Tuning a minibinder against Bacillus FlgN

The starting design is a 63-residue minibinder with two helices joined by a short loop, modelled against the FlgN protein of Bacillus. All structures here are computed, and the effect of each mutation is inferred from the predicted interface rather than measured.

Target sequence: MSEQALQTQLEKMLQLHEELLALSQQKTEAVKKGDMENLQQILKQEQKLILELDRAEKERQAASQTIVPLVENPALEDCLPYLSHEQQDRLSNLKERLKAVIAQIEIQNNLNYELIQQSLQFIHVSLNLFRPKEESINYGPPKGHKPKVTVPAGMFQTKA

Starting binder: LPGMTPREKTAYRLEQEARLLQAYAAAQDIIIIKSKLPEMNGEEYRAAKRRIRELERELKALQ

The predicted pose of the binder on its target:
């Protein structure tokens, strides 16, 4: 029962990571094009996947804790000695596939970081050109009357 | 926004784009740490959860 739940959540996590990789590749193209509307849509989709990942991880941890009650917050490796050889083979296969997809996401994220830094550098130079030198508007209309422009806040879930 | 000069509108737009890109970069770090939680146990797992919360606070501050 807990062993099946563990396998089920790892399979779900693998599927979710494959989807996250695809979104990370789409982010690369959106950043290259400066397509901020598309980027916001991709980030919204990503947040949905992250919420599903959080749920799957919570269930994975709970199943692992039932299998190995004496280890605090057990890792997958801690579970393996308590499983049949068939279950060990299945979970090891899923673990290796998950590691491989995560490694691909890391590669894509490194590319994305470089593109983001280049875009930020361009934006910061542009902002310096548009900033008034004689900016004495410290007592001008409060900018707090502007509505907050939401980066999709739901895309980056905040935790207490 | 009503009442803004063209120069102010451009600067506002650029500032919002920068915030979005900075939030995106921070979110990528959070995703990777969450993805590796199944490989962690004990204090490593707890430390990773604390780091996630720290990064999520930084991300919220960008918004």

The binder's long first helix lies across the helices of FlgN and makes most of the contacts. Its early turns rest against target I123, L127 and F130, its middle against M36, L39 and L43, and its far end against H17, I102 and L76. The binder's loop and the start of its second helix meet a target loop at E72 to A75. Each round mutates the best design so far, called the reference, and is compared with it.

Round 1. L1M changes the binder's first residue, a leucine with no lasting contact with FlgN. Predicted affinity is essentially unchanged, and the reference stays. Methionine finds no partner either, as might be expected at a free chain end.

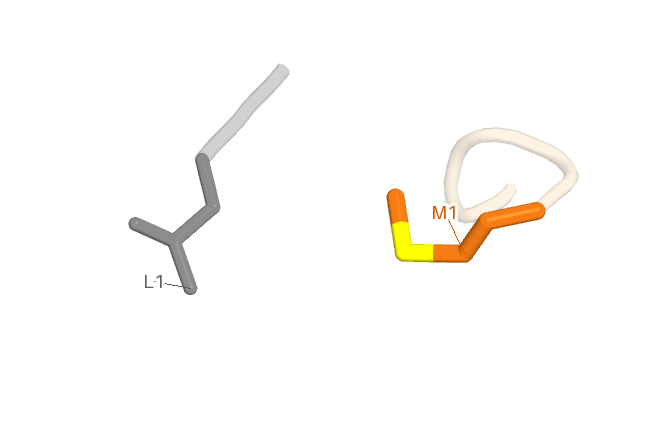
L1M, with the old binder overlaid on the new model and no target residue near enough to draw; close-ups show the old side chain in gray, the new in orange and target residues in blue. Only one of the repeated predictions is pictured each time, with dashes for its possible hydrogen bonds; some don't hold up in repeat predictions, and the text doesn't count them.

Round 2. R7A shortens a first-helix arginine that lies against target F130 and hydrogen-bonds to the backbone of L129 and F130. The mutation is predicted to weaken binding and is dropped. Alanine still touches F130 but cannot make those bonds, and binder Q28 also loses its bond to target N112. Arginine probably helps hold this end of the helix by donating hydrogen bonds to exposed backbone carbonyls.

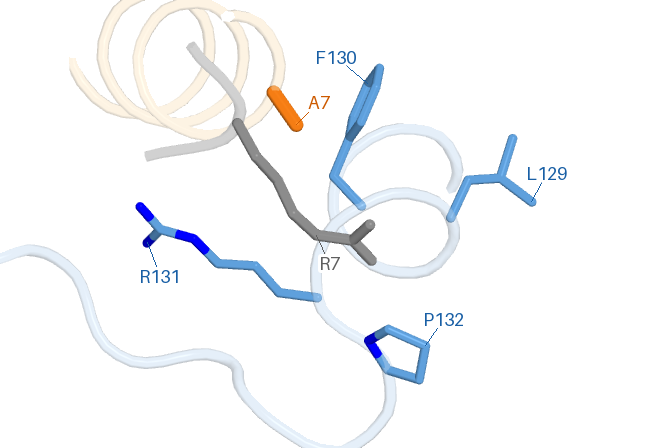
R7A beside target L129, F130, R131 and P132.

Round 3. L20F puts an aromatic ring midway along the first helix, where leucine rests on target M36, L39 and Q40. The variant ranks about level with the reference and is not kept. Phenylalanine retains these partners and adds L43. Elsewhere, binder K36 gains target I102, while the bond from binder Q28 to N112 lapses. The site seems to have room for a ring without rewarding it.

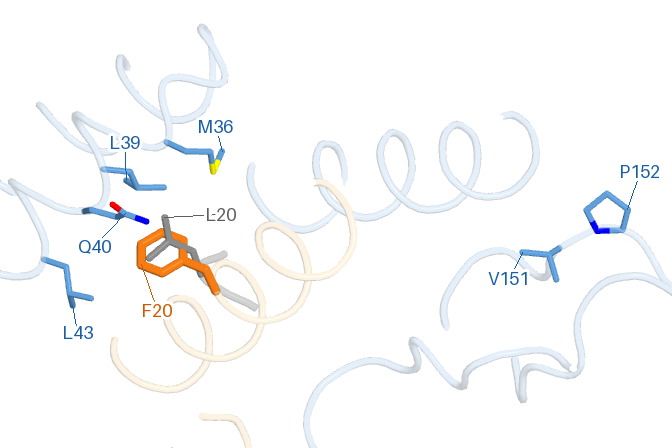
L20F with target M36, L39, Q40, L43, V151 and P152.

Round 4. P38E introduces a charge at the end of the first helix, where proline sits against target M13, R60 and L76 and shares a backbone hydrogen bond with L76. Predicted affinity falls, so proline stays. Glutamate gives up all these contacts for a salt bridge with target K95, and the binder's loop loses its links to E72, P74 and D78. An ion pair is apparently poor compensation for nonpolar packing that also helps seat the loop.

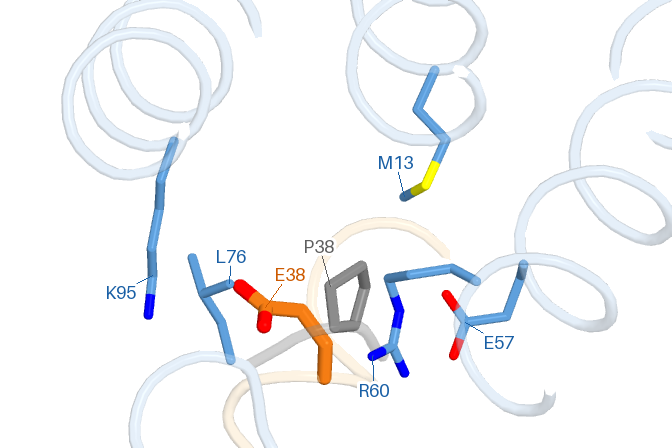
P38E among target M13, E57, R60, L76 and K95.

Round 5. I32P places proline within the first helix, replacing an isoleucine that leans on target E106. The prediction shows little difference, and the reference is retained. Proline only grazes E106, and binder Q28 loses its bond to N112. Because proline lacks a backbone NH and usually strains a helix, this tolerance is surprising, and the contacts do not explain it.

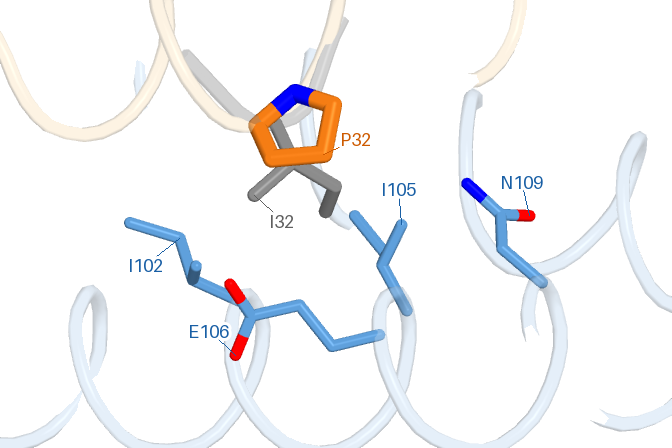
I32P near target I102, I105, E106 and N109.

Round 6. R7L+K36S removes two positive charges from the first helix. Binder R7 bonds to the backbone of target L129 and F130, and binder K36 forms a salt bridge with E106. The pair comes out far behind in the prediction and is discarded. The binder adopts a different pose, with its L7 against target L53 and D54 and its S36 making no stable contact. Losing two polar anchors may unseat the helix. Round 2 suggests that losing arginine contributes, but the share due to K36S is unknown.

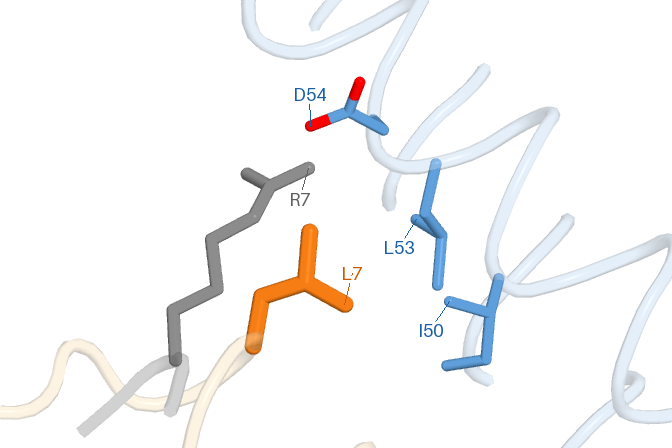
R7L with target I50, L53 and D54, the old binder overlaid on the new model.

Round 7. M40Q makes a loop residue more polar, replacing a methionine that only brushes target N73, P74 and A75. Predicted affinity decreases sharply, and the mutation is rejected. The binder again docks differently, and glutamine has no consistent partner. Such light contacts do not account for so large an effect; methionine may instead help shape the binder's own loop.

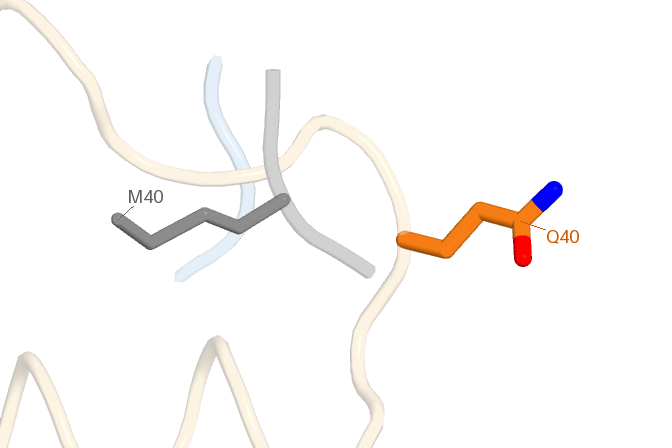
M40Q, with the old binder overlaid on the new model and no target residue close enough to show.

Round 8. L20Y returns to the binder leucine that contacts target M36, L39 and Q40. The result is a near tie in the prediction, so leucine remains. Tyrosine keeps only Q40. Together with round 3, this suggests a forgiving position, where neither more packing nor less makes much difference.

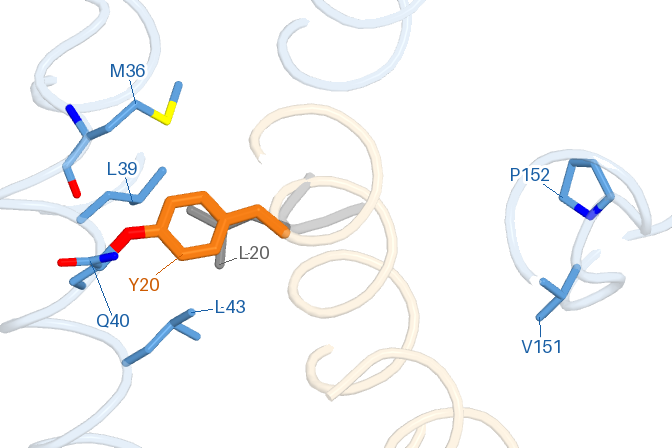
L20Y alongside target M36, L39, Q40, L43, V151 and P152.

Round 9. Q16E+G42V changes a first-helix glutamine with no regular target contact and a loop glycine whose backbone bonds to that of target E72. Predicted affinity holds roughly steady, and neither mutation is adopted. Binder E16 stays clear of the target, while V42 trades the backbone bond for packing against E72 and N73. Binder P38 loses its packing on L76, and N41 loses P74 and D78. The new contacts may offset those lost.

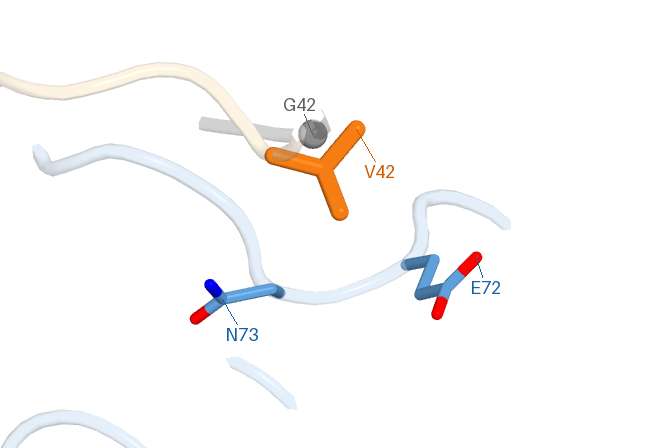
G42V next to target E72 and N73.

Round 10. R53M removes a charge from the second helix, at an arginine that does not consistently touch FlgN. The variant ranks much the same, leaving the reference in place. Methionine makes no lasting contact either, so the position probably contributes little to the interface.

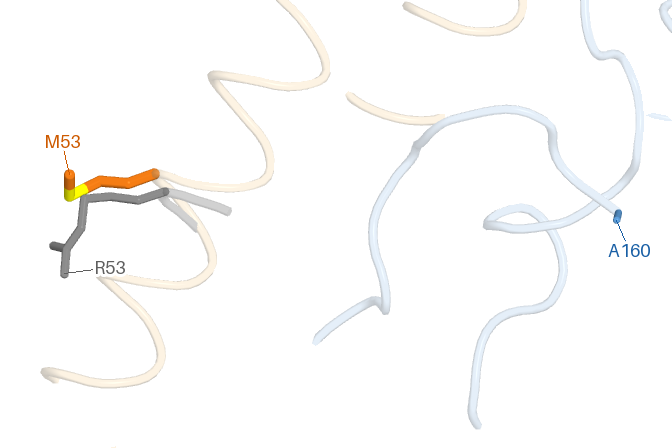
R53M with target A160.

Round 11. I31M substitutes a flexible, unbranched side chain for a first-helix isoleucine set against target L20, E46 and I50. The mutation is predicted to weaken binding greatly and is set aside. Methionine keeps target L20 and I50 but loses E46. One turn away, binder Q28 loses its bonds to both N112 and the N109 backbone, although binder E15 gains contact with R131. The N112 bond also vanished in rounds 3 and 5 at little cost, so it is an unlikely sole cause. More plausibly, isoleucine's compact, branched shape seats the helix and keeps Q28 within reach of N109.

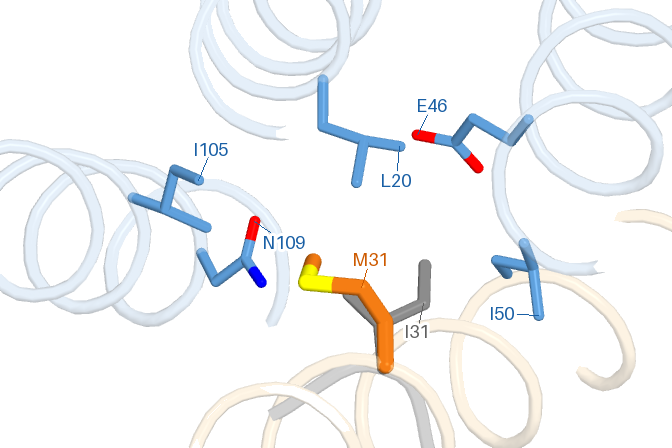
I31M amid target L20, E46, I50, I105 and N109.

Round 12. K36R exchanges one basic residue for another at the binder's salt bridge with target E106. There is no clear shift in predicted affinity, and lysine is kept. Arginine preserves the bridge, and binder Y24 gains contact with N112. Either positive group appears adequate here.

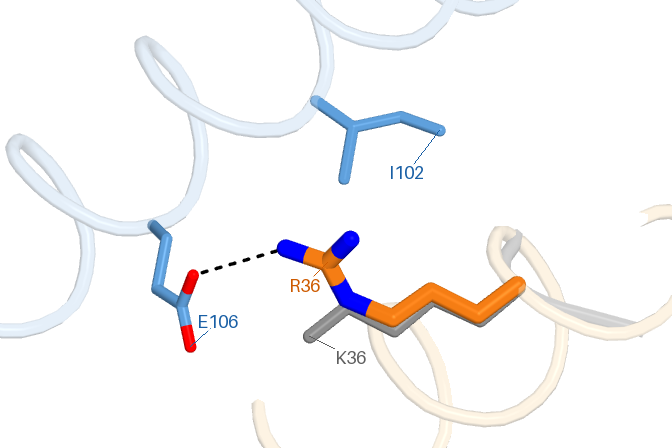
K36R with target I102 and E106.

Round 13. P38F places a large aromatic side chain where the binder's proline meets target M13, R60 and L76. Predicted affinity rises, and this variant becomes the reference. Phenylalanine preserves all three contacts and the backbone bond to L76, and also reaches L98. Binder K36 gains target I102, while Y45 loses Q61. The comparison with round 4 suggests a largely nonpolar pocket, which proline fills only partly and glutamate suits poorly.

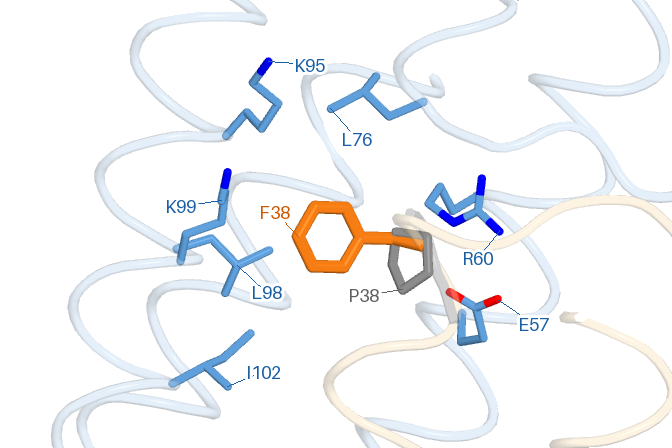
P38F surrounded by target E57, R60, L76, K95, L98, K99 and I102.

Round 14. Y24L+N41S shrinks two side chains. In the new reference, binder Y24 in the first helix contacts target K27, L39, L43 and I116, while N41 in the loop touches P74 and hydrogen-bonds to D78. The pair comes out ahead in the prediction and is carried forward with P38F. Leucine retains all of tyrosine's partners except I116, and serine keeps P74 alone. Elsewhere, binder I31 regains target L20, Y45 regains Q61, and Q63 bonds to Q47. Smaller side chains may let the binder settle more closely, but neither mutation is tested alone, so the credit cannot be divided.

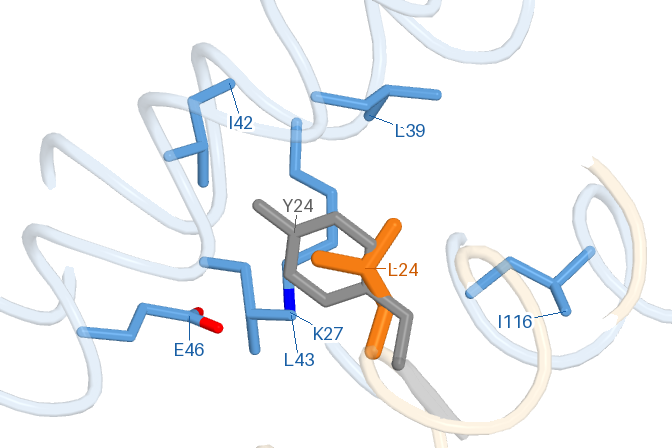
Y24L with target K27, L39, I42, L43, E46 and I116.

Round 15. R7K+S35Q alters two hydrogen-bonding residues of the first helix. Binder R7 bonds to the backbone of target L129 and F130, while S35 bonds to H17 and nestles against H17 and I102. The variant ranks lower and is abandoned. Both new side chains keep their packing partners but lose the hydrogen bonds. Binder I31 loses target L20 and I32 loses I105 and E106, although F38 gains I102. Lysine may be unable to reproduce arginine's bonds, consistent with round 2, and glutamine may be too long beside H17. Either or both could be responsible.

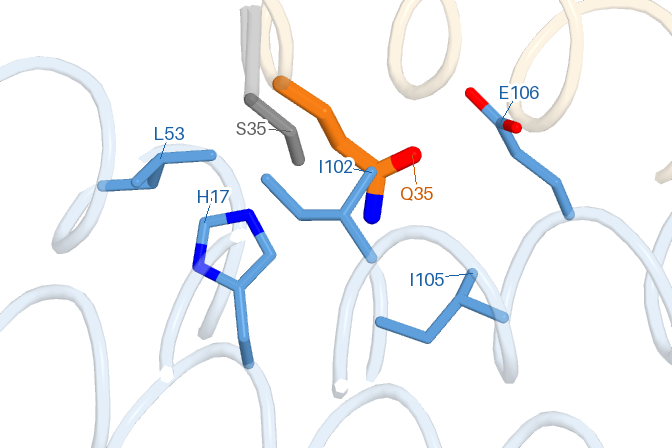
S35Q among target H17, L53, I102, I105 and E106.

Round 16. E17D trims one methylene from a first-helix glutamate that touches target M36. The prediction scarcely moves, and the reference stands. Aspartate still reaches M36, so the extra length seems unnecessary.

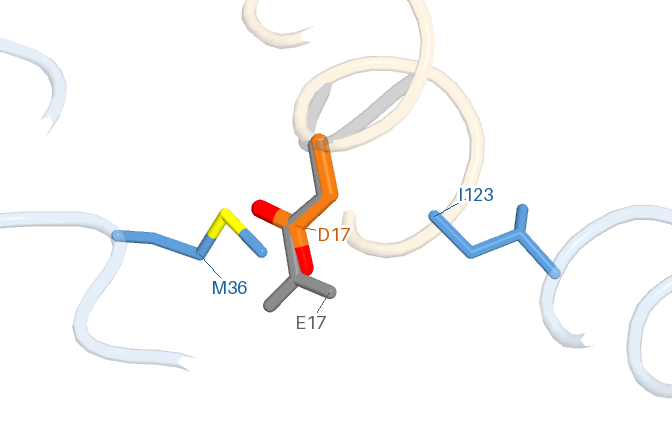
E17D near target M36 and I123.

Round 17. A11F+K34V adds two hydrophobic side chains to the first helix. Binder A11 just skims target L127, whereas K34 lies on I50 and forms a salt bridge with D54. Predicted affinity stays about the same, and the pair is not taken up. Phenylalanine spreads over target L127, F130, R131 and P132, while valine touches L53 in place of lysine's partners. Binder R7 gains a bond to the R131 backbone and L59 meets Q47, but E15 loses L127 and its salt bridge with R131, and I32 loses I105. Gains and losses may cancel, showing that a broader contact need not help overall.

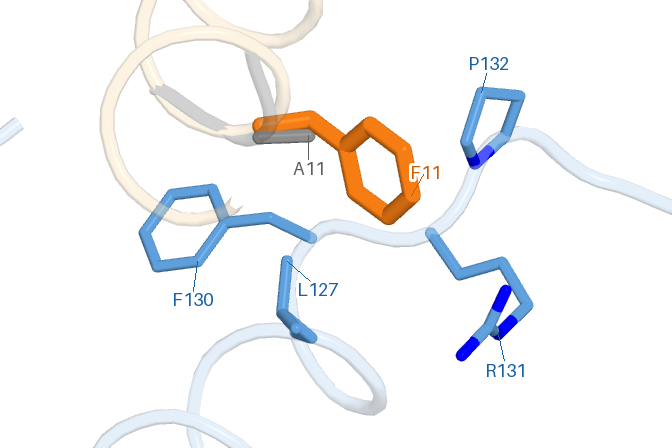
A11F against target L127, F130, R131 and P132.

Round 18. L14N puts a polar amide in place of a first-helix leucine resting on target I123, S126 and L127. The variant ranks on a par with the reference, which is kept. Asparagine still touches I123 and L127. Binder R7 loses its bond to L129, T10 loses F130, and E15 loses its bridge to R131. The contacts do not explain why these losses cost so little.

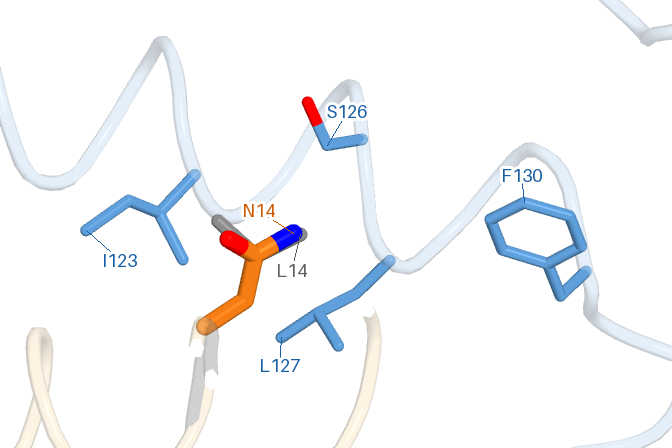
L14N beside target I123, S126, L127 and F130.

The best design is the one from round 14, carrying Y24L+P38F+N41S. It ranks far higher than the starting design, and its interface is predicted with confidence.

Final binder: LPGMTPREKTAYRLEQEARLLQALAAAQDIIIIKSKLFEMSGEEYRAAKRRIRELERELKALQ

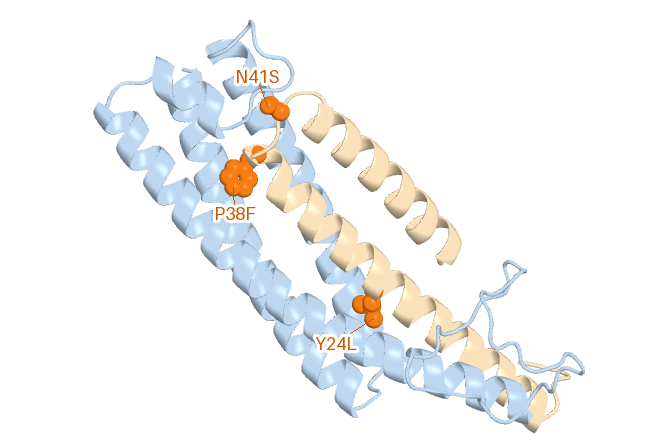
The final complex, with FlgN in pale blue, the binder in pale orange and the side chains that differ from the start as orange spheres.

Against FlgN, the predictions favor a long helix with well-fitted nonpolar side chains and a few polar anchors. Binder position 38 does best with phenylalanine, packed among target M13, R60, L76 and L98. Position 31 favors isoleucine against target L20, E46 and I50, and position 7 favors arginine bonded to the backbone around F130. Leucine at 24, facing target K27, L39 and L43, is favored in combination with serine at 41. On less direct evidence, it is prudent to keep serine at 35 beside H17, glutamine at 28 bonded to N109, and lysine or arginine at 36 opposite E106.

The predictions argue against glutamate at binder position 38, methionine at 31, glutamine in place of the loop methionine at 40, and giving up the arginine at 7. Binder positions 1, 14, 17, 20, 32 and 53 tolerate the substitutions tried but gain nothing from them.